The binder covered a broad, largely hydrophobic surface of a bacterial NADPH-dependent FMN reductase, made up of a β-strand, the helices around it and a loop near the N-terminus. All structures and binding effects here are model predictions, and experiments might show something different.

Target sequence: MPAGYHKWVPQALRFLPMPADQDIRGCIACGYCKSHGQCVFHDIVNELAPEFEEADGLLVGTPVYYAQPNATLVALLQRLFYSTPFDKRMKVGACVVCCRRGGASATFDALNKFFTISQMPVVSSQYWNSIHGRTPGEAQQDEEGKQTMRTLGRNMAFLMKSIALGKEQQGLPETESVKEMTNFIR

Starting minibinder, 63 residues: MSEEFRRKLEEIAREGADLVPQNVRVRGRKRNVSLEEAIVAVAESLGEAGSRGRRIIIISADL

Predicted structure:
């Protein structure tokens, strides 16, 4: 990157192109990434991967579609998480859901699964991370939702700073030397 | 996502300069103003709280 670019774009919060207006293929279970360290499909997922490696946190946003996250977003996240070999431990994770009526909890929980399986702490707020509104301006009237978003931001900052301090002083927790894979299904 | 939304996120990041650089997402085809507002609220409070060089990536549908 040019030096001027670094001066004008702070690195605390990286907001990369959301590929919702581009075709995002789902994972095809080809295994290419396990030997090449990136997805076989050369699109925004591979561009996001190095940014995710350098990140201390990931914030994911979605509306509710049938009590689920946007399907294109899920495809992107599945490939991003599966195709990247780097250690994700203690990068914080949080999601924000925009909901008209129902399904926010299911959507919120679905997104959090990417974090919990990856040893990424899920950042809490003062309620579940949703904001409610159908039309422009209605979300502005959701004072509880806006407060929940502000609390989420403060908690993200606190947790990331606390983790950075813990890493500096003690390093990350030890890991198992051998990853066990038990299978009782026949 | 509009250019105004992008500029607003960049301003918030810049005002938290004892804080951390940001990634800025290019908008999606279908704009969700309520979702944009929620993300801005998170980003503003994150900037005010300070992250001391910590980096956050935002990925969102419908911006």
């Amino acid at each position: 990157m040019p030096a001027g670019y670094h001066k004008w774009v702070p690195q605390a919060l990286r907001f990369l192109p959301m590929p919702a207006d581009q075709d995002i293929r789902g994972c095809i279970a080809c295994g290419y990434c396990k030997s090449h360290g990136q997805c076989v499909f050369h699109d925004i997922v591979n561009e996001l991967a190095p940014e995710f490696e350098e990140a201390d946190g990931l914030l994911v946003g979605t509306p509710v579609y049938y009590a689920q996250p946007n399907a294109t977003l899920v495809a992107l996240l599945q490939r991003l998480f599966y195709s990247t070999p780097f250690d994700k431990r203690m990068k914080v994770g949080a999601c924000v859901v925009c909901c008209r009526r129902g399904g926010a909890s299911a959507t919120f929980d679905a997104l959090n699964k990417f974090f919990t399986i990856s040893q990424m702490p899920v950042v809490s707020s003062q309620y579940w991370n949703s904001i409610h509104g159908r039309t422009p301006g209605e979300a502005q009237q959701d004072e509880e939702g806006k407060q929940t978003m502000r609390t989420l931001g403060r908690n993200m900052a606190f947790l990331m700073k606390s983790i950075a301090l813990g890493k500096e002083q003690q390093g990350l927790p030890e890991t198992e030397s051998v990853k066990e894979m038990t299978n009782f299904i026949r | 996502m509009s250019e105004e939304f992008r500029r607003k996120l960049e301003e918030i990041a810049r005002e938290g300069a004892d804080l951390v650089p940001q990634n800025v997402r290019v908008r999606g085809r279908k704009r969700n103003v309520s979702l944009e507002e929620a993300i801005v609220a998170v980003a503003e409070s994150l900037g005010e709280a300070g992250s001391r060089g910590r980096r956050i990536i935002i990925i969102s549908a419908d911006l």

At the start, the binder's second strand paired with target residues G57 to G61, while its second helix lay along the target helix bearing M149 and M156.

The first design combined S45A and I57L, and computed binding went up. In the binder's second helix, A45 gave up serine's hydrogen bonds to the backbone of target R150 and R154 and sat against R150 and G153. In the second strand, L57 kept the backbone pairing but traded contacts with target R14 and A55 for F52. Alanine suits a helix and leucine an aromatic neighbor, so either could have helped. Both were carried forward.

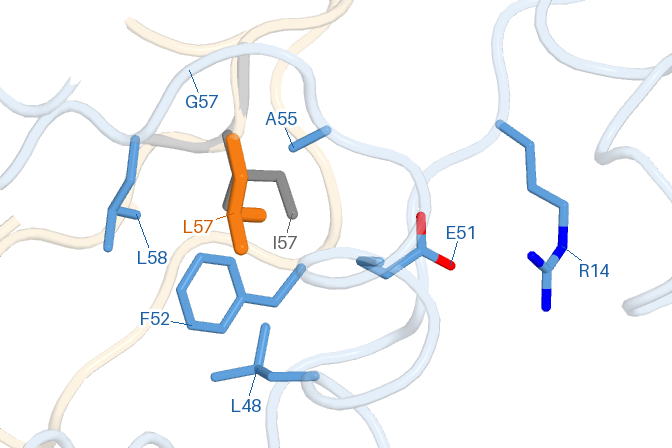
I57L is shown with the old side chain in gray, the new one in orange, and target residues including E51, F52 and L58 in blue. In every panel, a dashed line is a polar contact in that particular model; a bond that most other predictions lack is treated as absent in the text.

With A61V, the binder was predicted to bind far worse. Its A61, in the second strand, had hydrogen-bonded to the backbone of target G61 and touched N70 and L73. In a different pose, V61 paired with target D56 and G57 instead, suggesting that a branched side chain did not fit the original site.

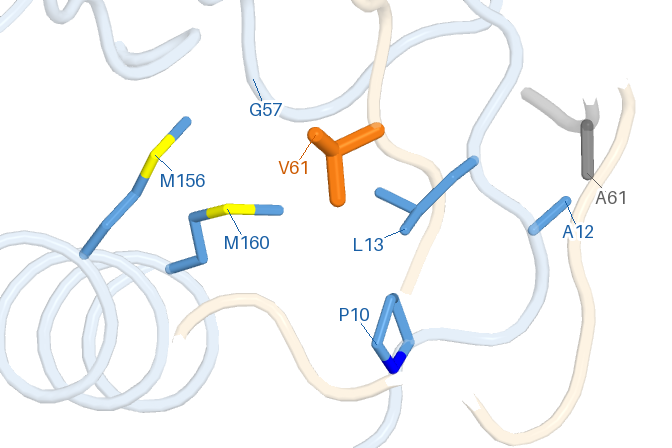
A61V is shown near target L13, G57 and M160, with the old binder laid onto the new pose.

E10L and S60H together had a strongly negative predicted effect. Binder position 10, in the first helix, lost its contact with target L13. On the second strand, H60 reached target F15 and L16 but lacked serine's hydrogen bond to G61. The pose shifted and binder D62 left target P63 and Y65, though neither mutation could be blamed individually.

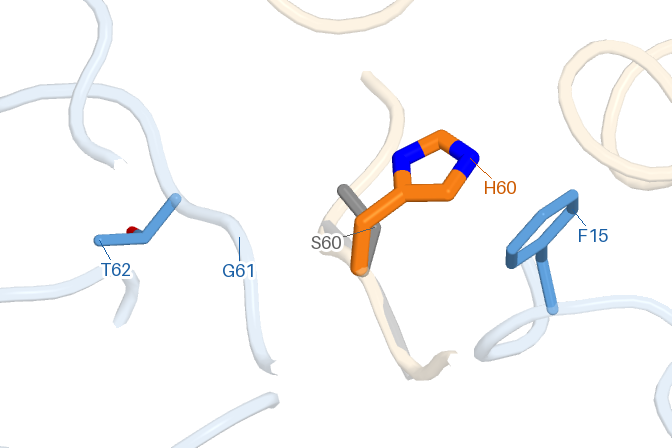
S60H is shown with target F15, G61 and T62.

A49Q lowered computed binding. At the end of the binder's second helix, glutamine kept the backbone hydrogen bond to target K161 and added contacts with R154 and A157. The pose also shifted, so making room for the longer side chain may have cost more than those contacts returned.

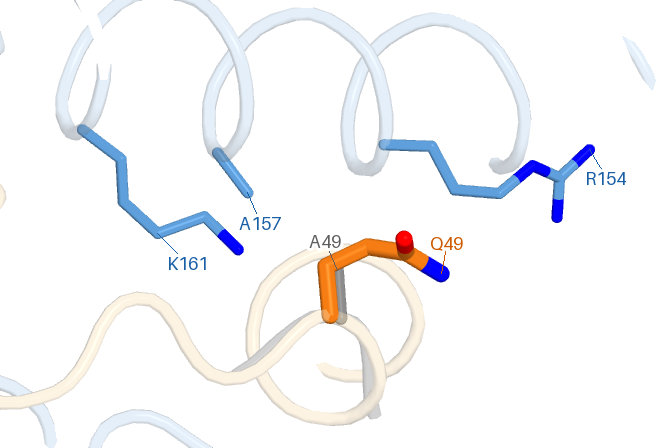
A49Q is shown with target R154, A157 and K161.

Q22Y raised computed binding sharply. In the binder's first strand, glutamine had only grazed target L48, whereas tyrosine lay among L16, I44, L48 and L76. Its broad ring probably filled a hydrophobic pocket that the flexible, polar glutamine had left open. Binder A13 and L19 also gained contacts with target A12, the latter through a backbone hydrogen bond. This became the best design so far.

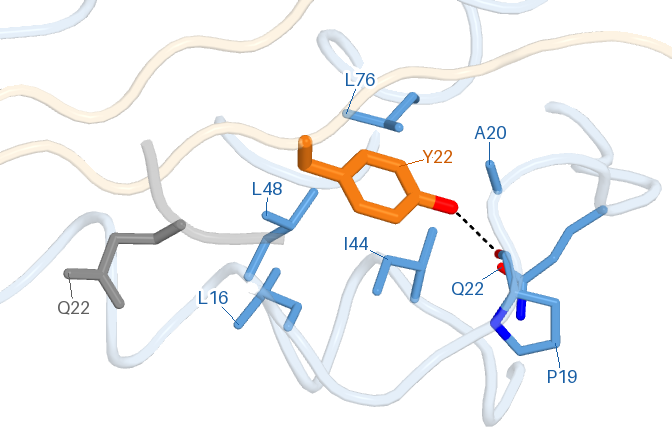
Q22Y is shown with target L16, I44, L48 and L76, with the old binder laid onto the new pose.

A design carrying P21I and I59F was predicted to bind worse. Binder position 21, in the first strand, moved from target L13 and F15 to L48, L73 and L76. Binder position 59 left target L58 and L76 for F15 and lost its backbone pairing with L59 and G61. The whole pose had changed, and either mutation might have caused that.

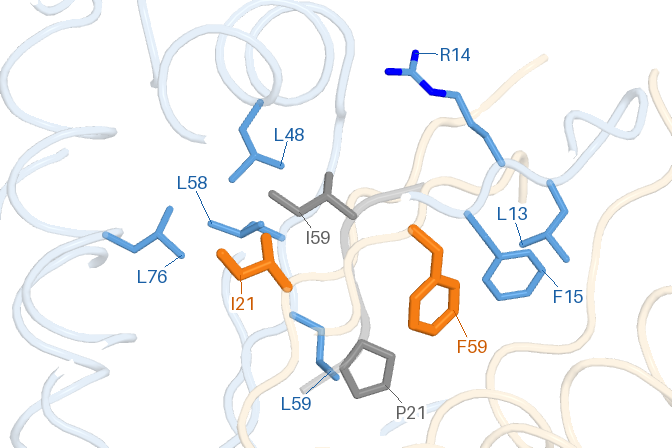
I59F and P21I are shown with target F15, L48, L58 and L76, with the old binder laid onto the new pose.

After V42I, computed binding fell steeply. Valine in the binder's second helix had rested on target L59 and M149. Isoleucine reached V96 and L152 as well, but binder A41 lost its contact with target M149. The site may already have been full, leaving no room for even one more carbon.

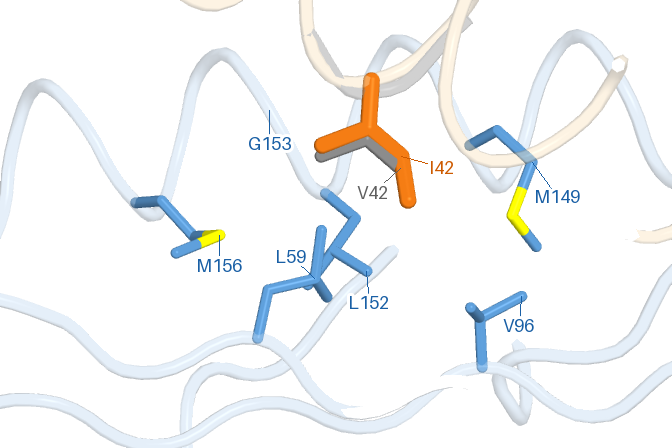
V42I is shown with target L59, V96, M149 and L152.

The predicted effect of Y22I was strongly negative. Binder Y22 had engaged target L16, I44, L48 and L76, but the variant could not be placed reliably, so its contacts were unknown. Hydrophobicity alone was apparently not enough, and the ring's reach or flat shape probably mattered.

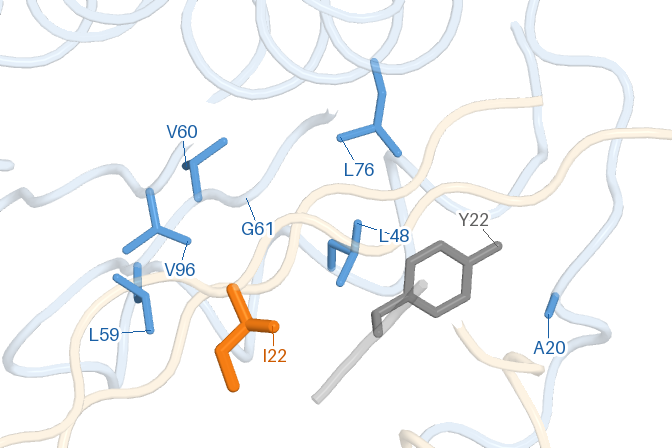
Y22I is shown near target A20, L48 and L76, with the variant laid onto the earlier design's pose.

L9V was predicted to bind much worse. Leucine in the binder's first helix had touched target L13, while valine met F15 in a shifted pose. Binder E10, A13 and L19 also lost contacts with target A12 or L13. Valine is shorter and less suited to helices, which may have loosened the hold on this loop.

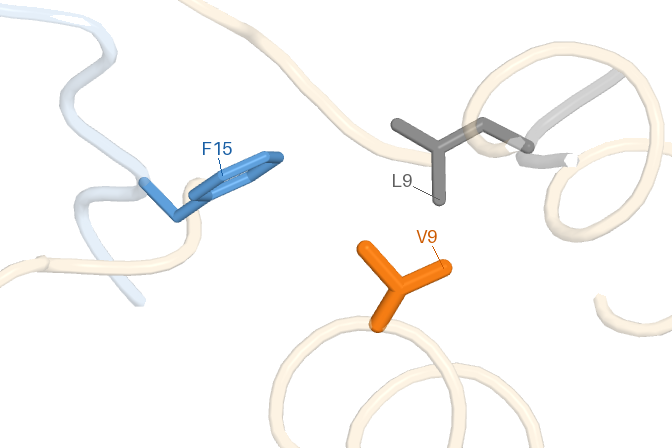
L9V is shown with target F15, with the old binder laid onto the new pose.

Computed binding went down with R54I. The arginine, in the binder loop before the second strand, had formed a salt bridge with target D56 and touched M160 and A164. Isoleucine contacted M160 and K161, which presumably could not make up for the lost charge pair.

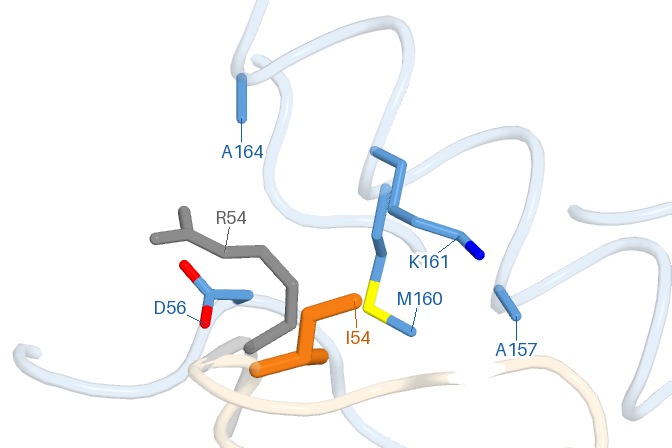
R54I is shown with target D56, M160, K161 and A164.

S51T, in the same binder loop, had a positive predicted effect. Serine had scarcely reached target A157 and M160, and threonine settled against both. Its extra methyl group likely supplied nonpolar contact without sacrificing the hydroxyl. The mutation joined the best design so far.

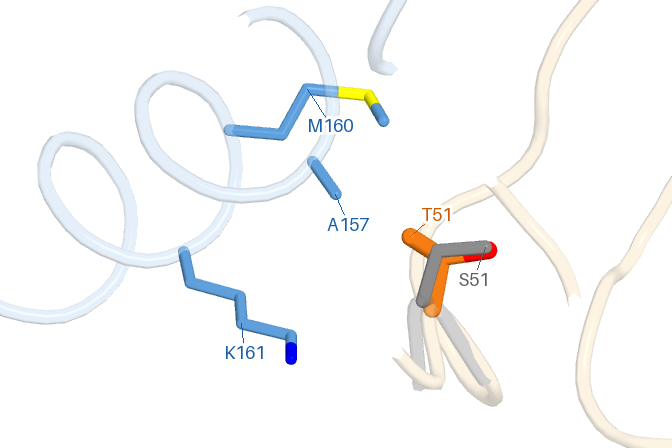
S51T is shown with target A157, M160 and K161.

I56T sent computed binding far down. Isoleucine in the binder's second strand had nestled against target M156 and M160, and no dependable pose emerged with threonine. A smaller side chain bearing a hydroxyl was probably a poor match for these greasy methionines.

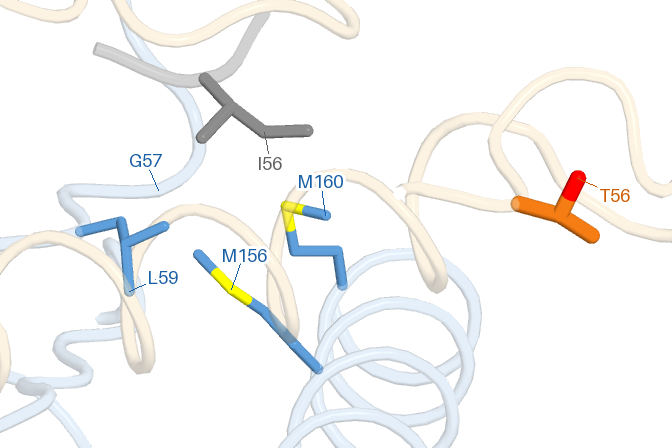
I56T is shown near target M156 and M160, with the variant laid onto the earlier design's pose.

The A61P design was predicted to bind worse. Proline kept contact with target N70 and exchanged L73 for T62, but the backbone hydrogen bond to G61 disappeared, consistent with proline's lack of an amide hydrogen. Binder D62 also lost target P63 and Y65, suggesting a frayed strand end.

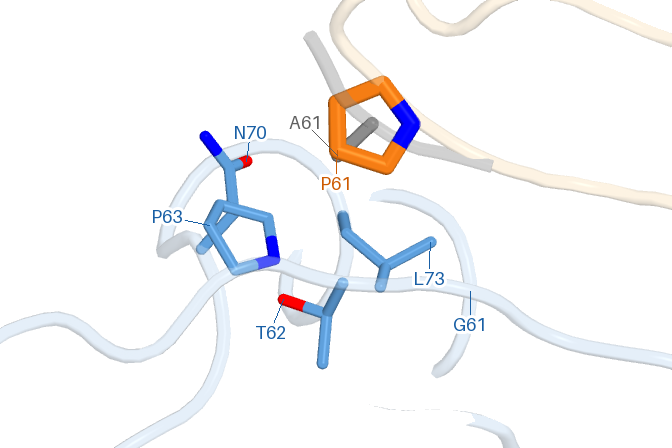
A61P is shown with target G61, T62, N70 and L73.

Combining I56T and A61V had a strongly negative predicted effect. The original binder residues had engaged the target's methionines and G61, respectively, and the variant's placement was too uncertain to interpret. Each mutation had been unfavorable alone, and neither rescued the other.

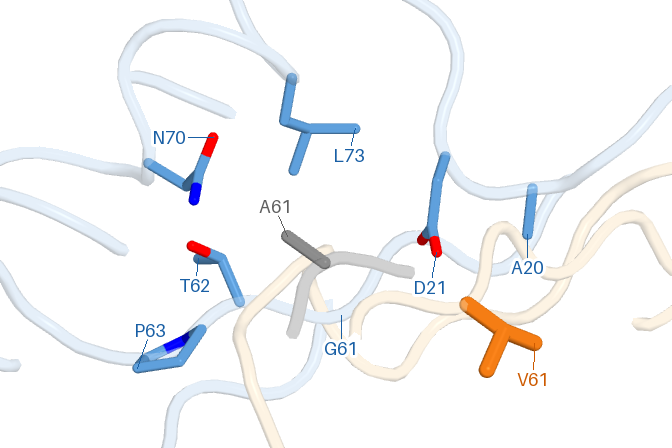
A61V is shown near target G61, N70 and L73, with the variant laid onto the earlier design's pose.

With P21V, computed binding dropped. Binder position 21 left target L13 and F15 for L48 and L76 in a different pose, much as it had in the design containing P21I. Those were partners of binder Y22, so proline may have helped hold the first strand in the arrangement that put tyrosine in its pocket.

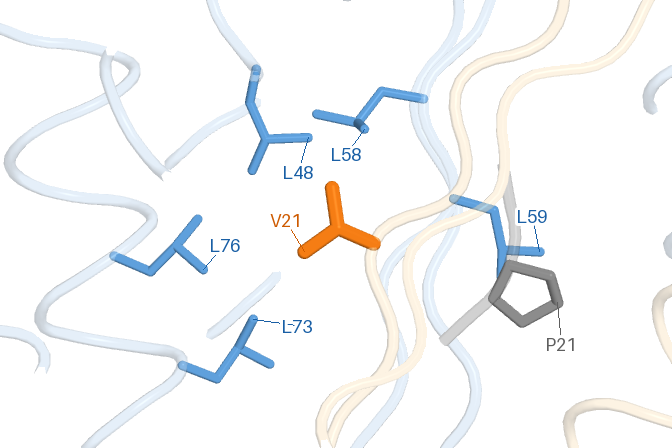
P21V is shown with target L48 and L76, with the old binder laid onto the new pose.

R14E left computed binding about the same. Neither arginine nor glutamate at this position in the binder's first helix made lasting contact with the target, which probably explains why reversing the charge mattered so little. The mutation was not kept.

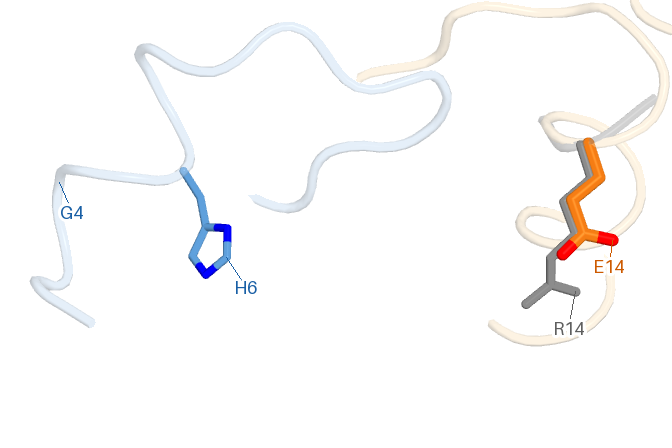
R14E is shown with target G4 and H6.

A design pairing Y22L with A61V was predicted to bind far worse. It removed the binder's ring from the pocket around target L48 and enlarged the residue beside target N70 and L73, and it gave no trustworthy pose. Since A61V had been so costly alone, this said little about leucine at position 22.

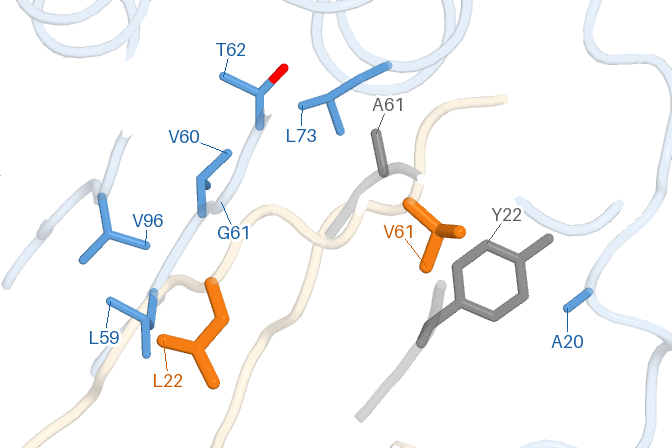
A61V and Y22L are shown near target A20, G61 and L73, with the variant laid onto the earlier design's pose.

A61V by itself, now in the design containing T51, lowered computed binding greatly. Valine again left target G61, N70 and L73 to pair with D56 and G57, and binder D62 lost target P63 and Y65. The repeat supported the idea that a small residue here kept the strands in register.

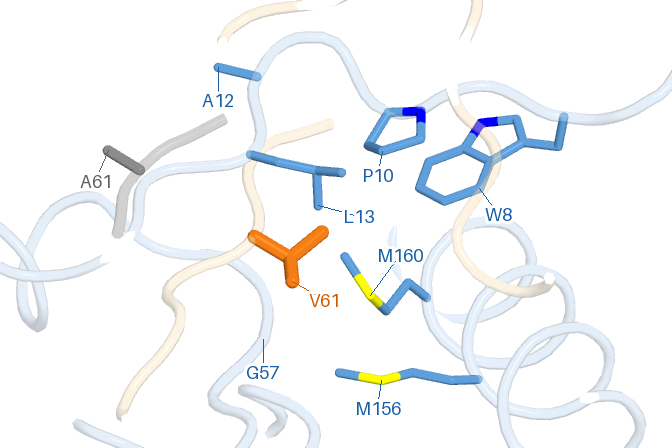
A61V is shown with target L13, G57 and M160, with the old binder laid onto the new pose.

The best design overall carried Q22Y, S45A, S51T and I57L, and was predicted to bind far better than the start, with a confidently modelled interface.

Final sequence: MSEEFRRKLEEIAREGADLVPYNVRVRGRKRNVSLEEAIVAVAEALGEAGTRGRRILIISADL

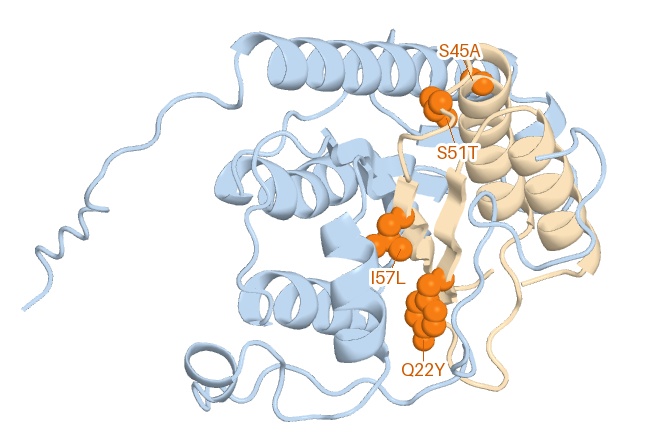
The whole final complex is shown with the target in pale blue, the binder in pale orange and the mutated side chains as orange spheres.

Against this target, the predictions favored a binder strand paired with target G57 to G61, carrying hydrophobic I56, L57 and I59 and ending in a small A61 with its backbone amide available. They favored tyrosine at binder position 22 for the pocket around target L48, with proline before it and leucine at position 9 against the N-terminal loop. Along the target helix, they favored compact binder residues V42, A45 and A49, followed by T51 against target A157 and M160 and a positive R54 opposite target D56, although A45 and L57 were only tested together. They disfavored extra bulk at binder positions 42, 49 and 61, a polar residue at 56, and loss of the ring at 22 or the charge at 54.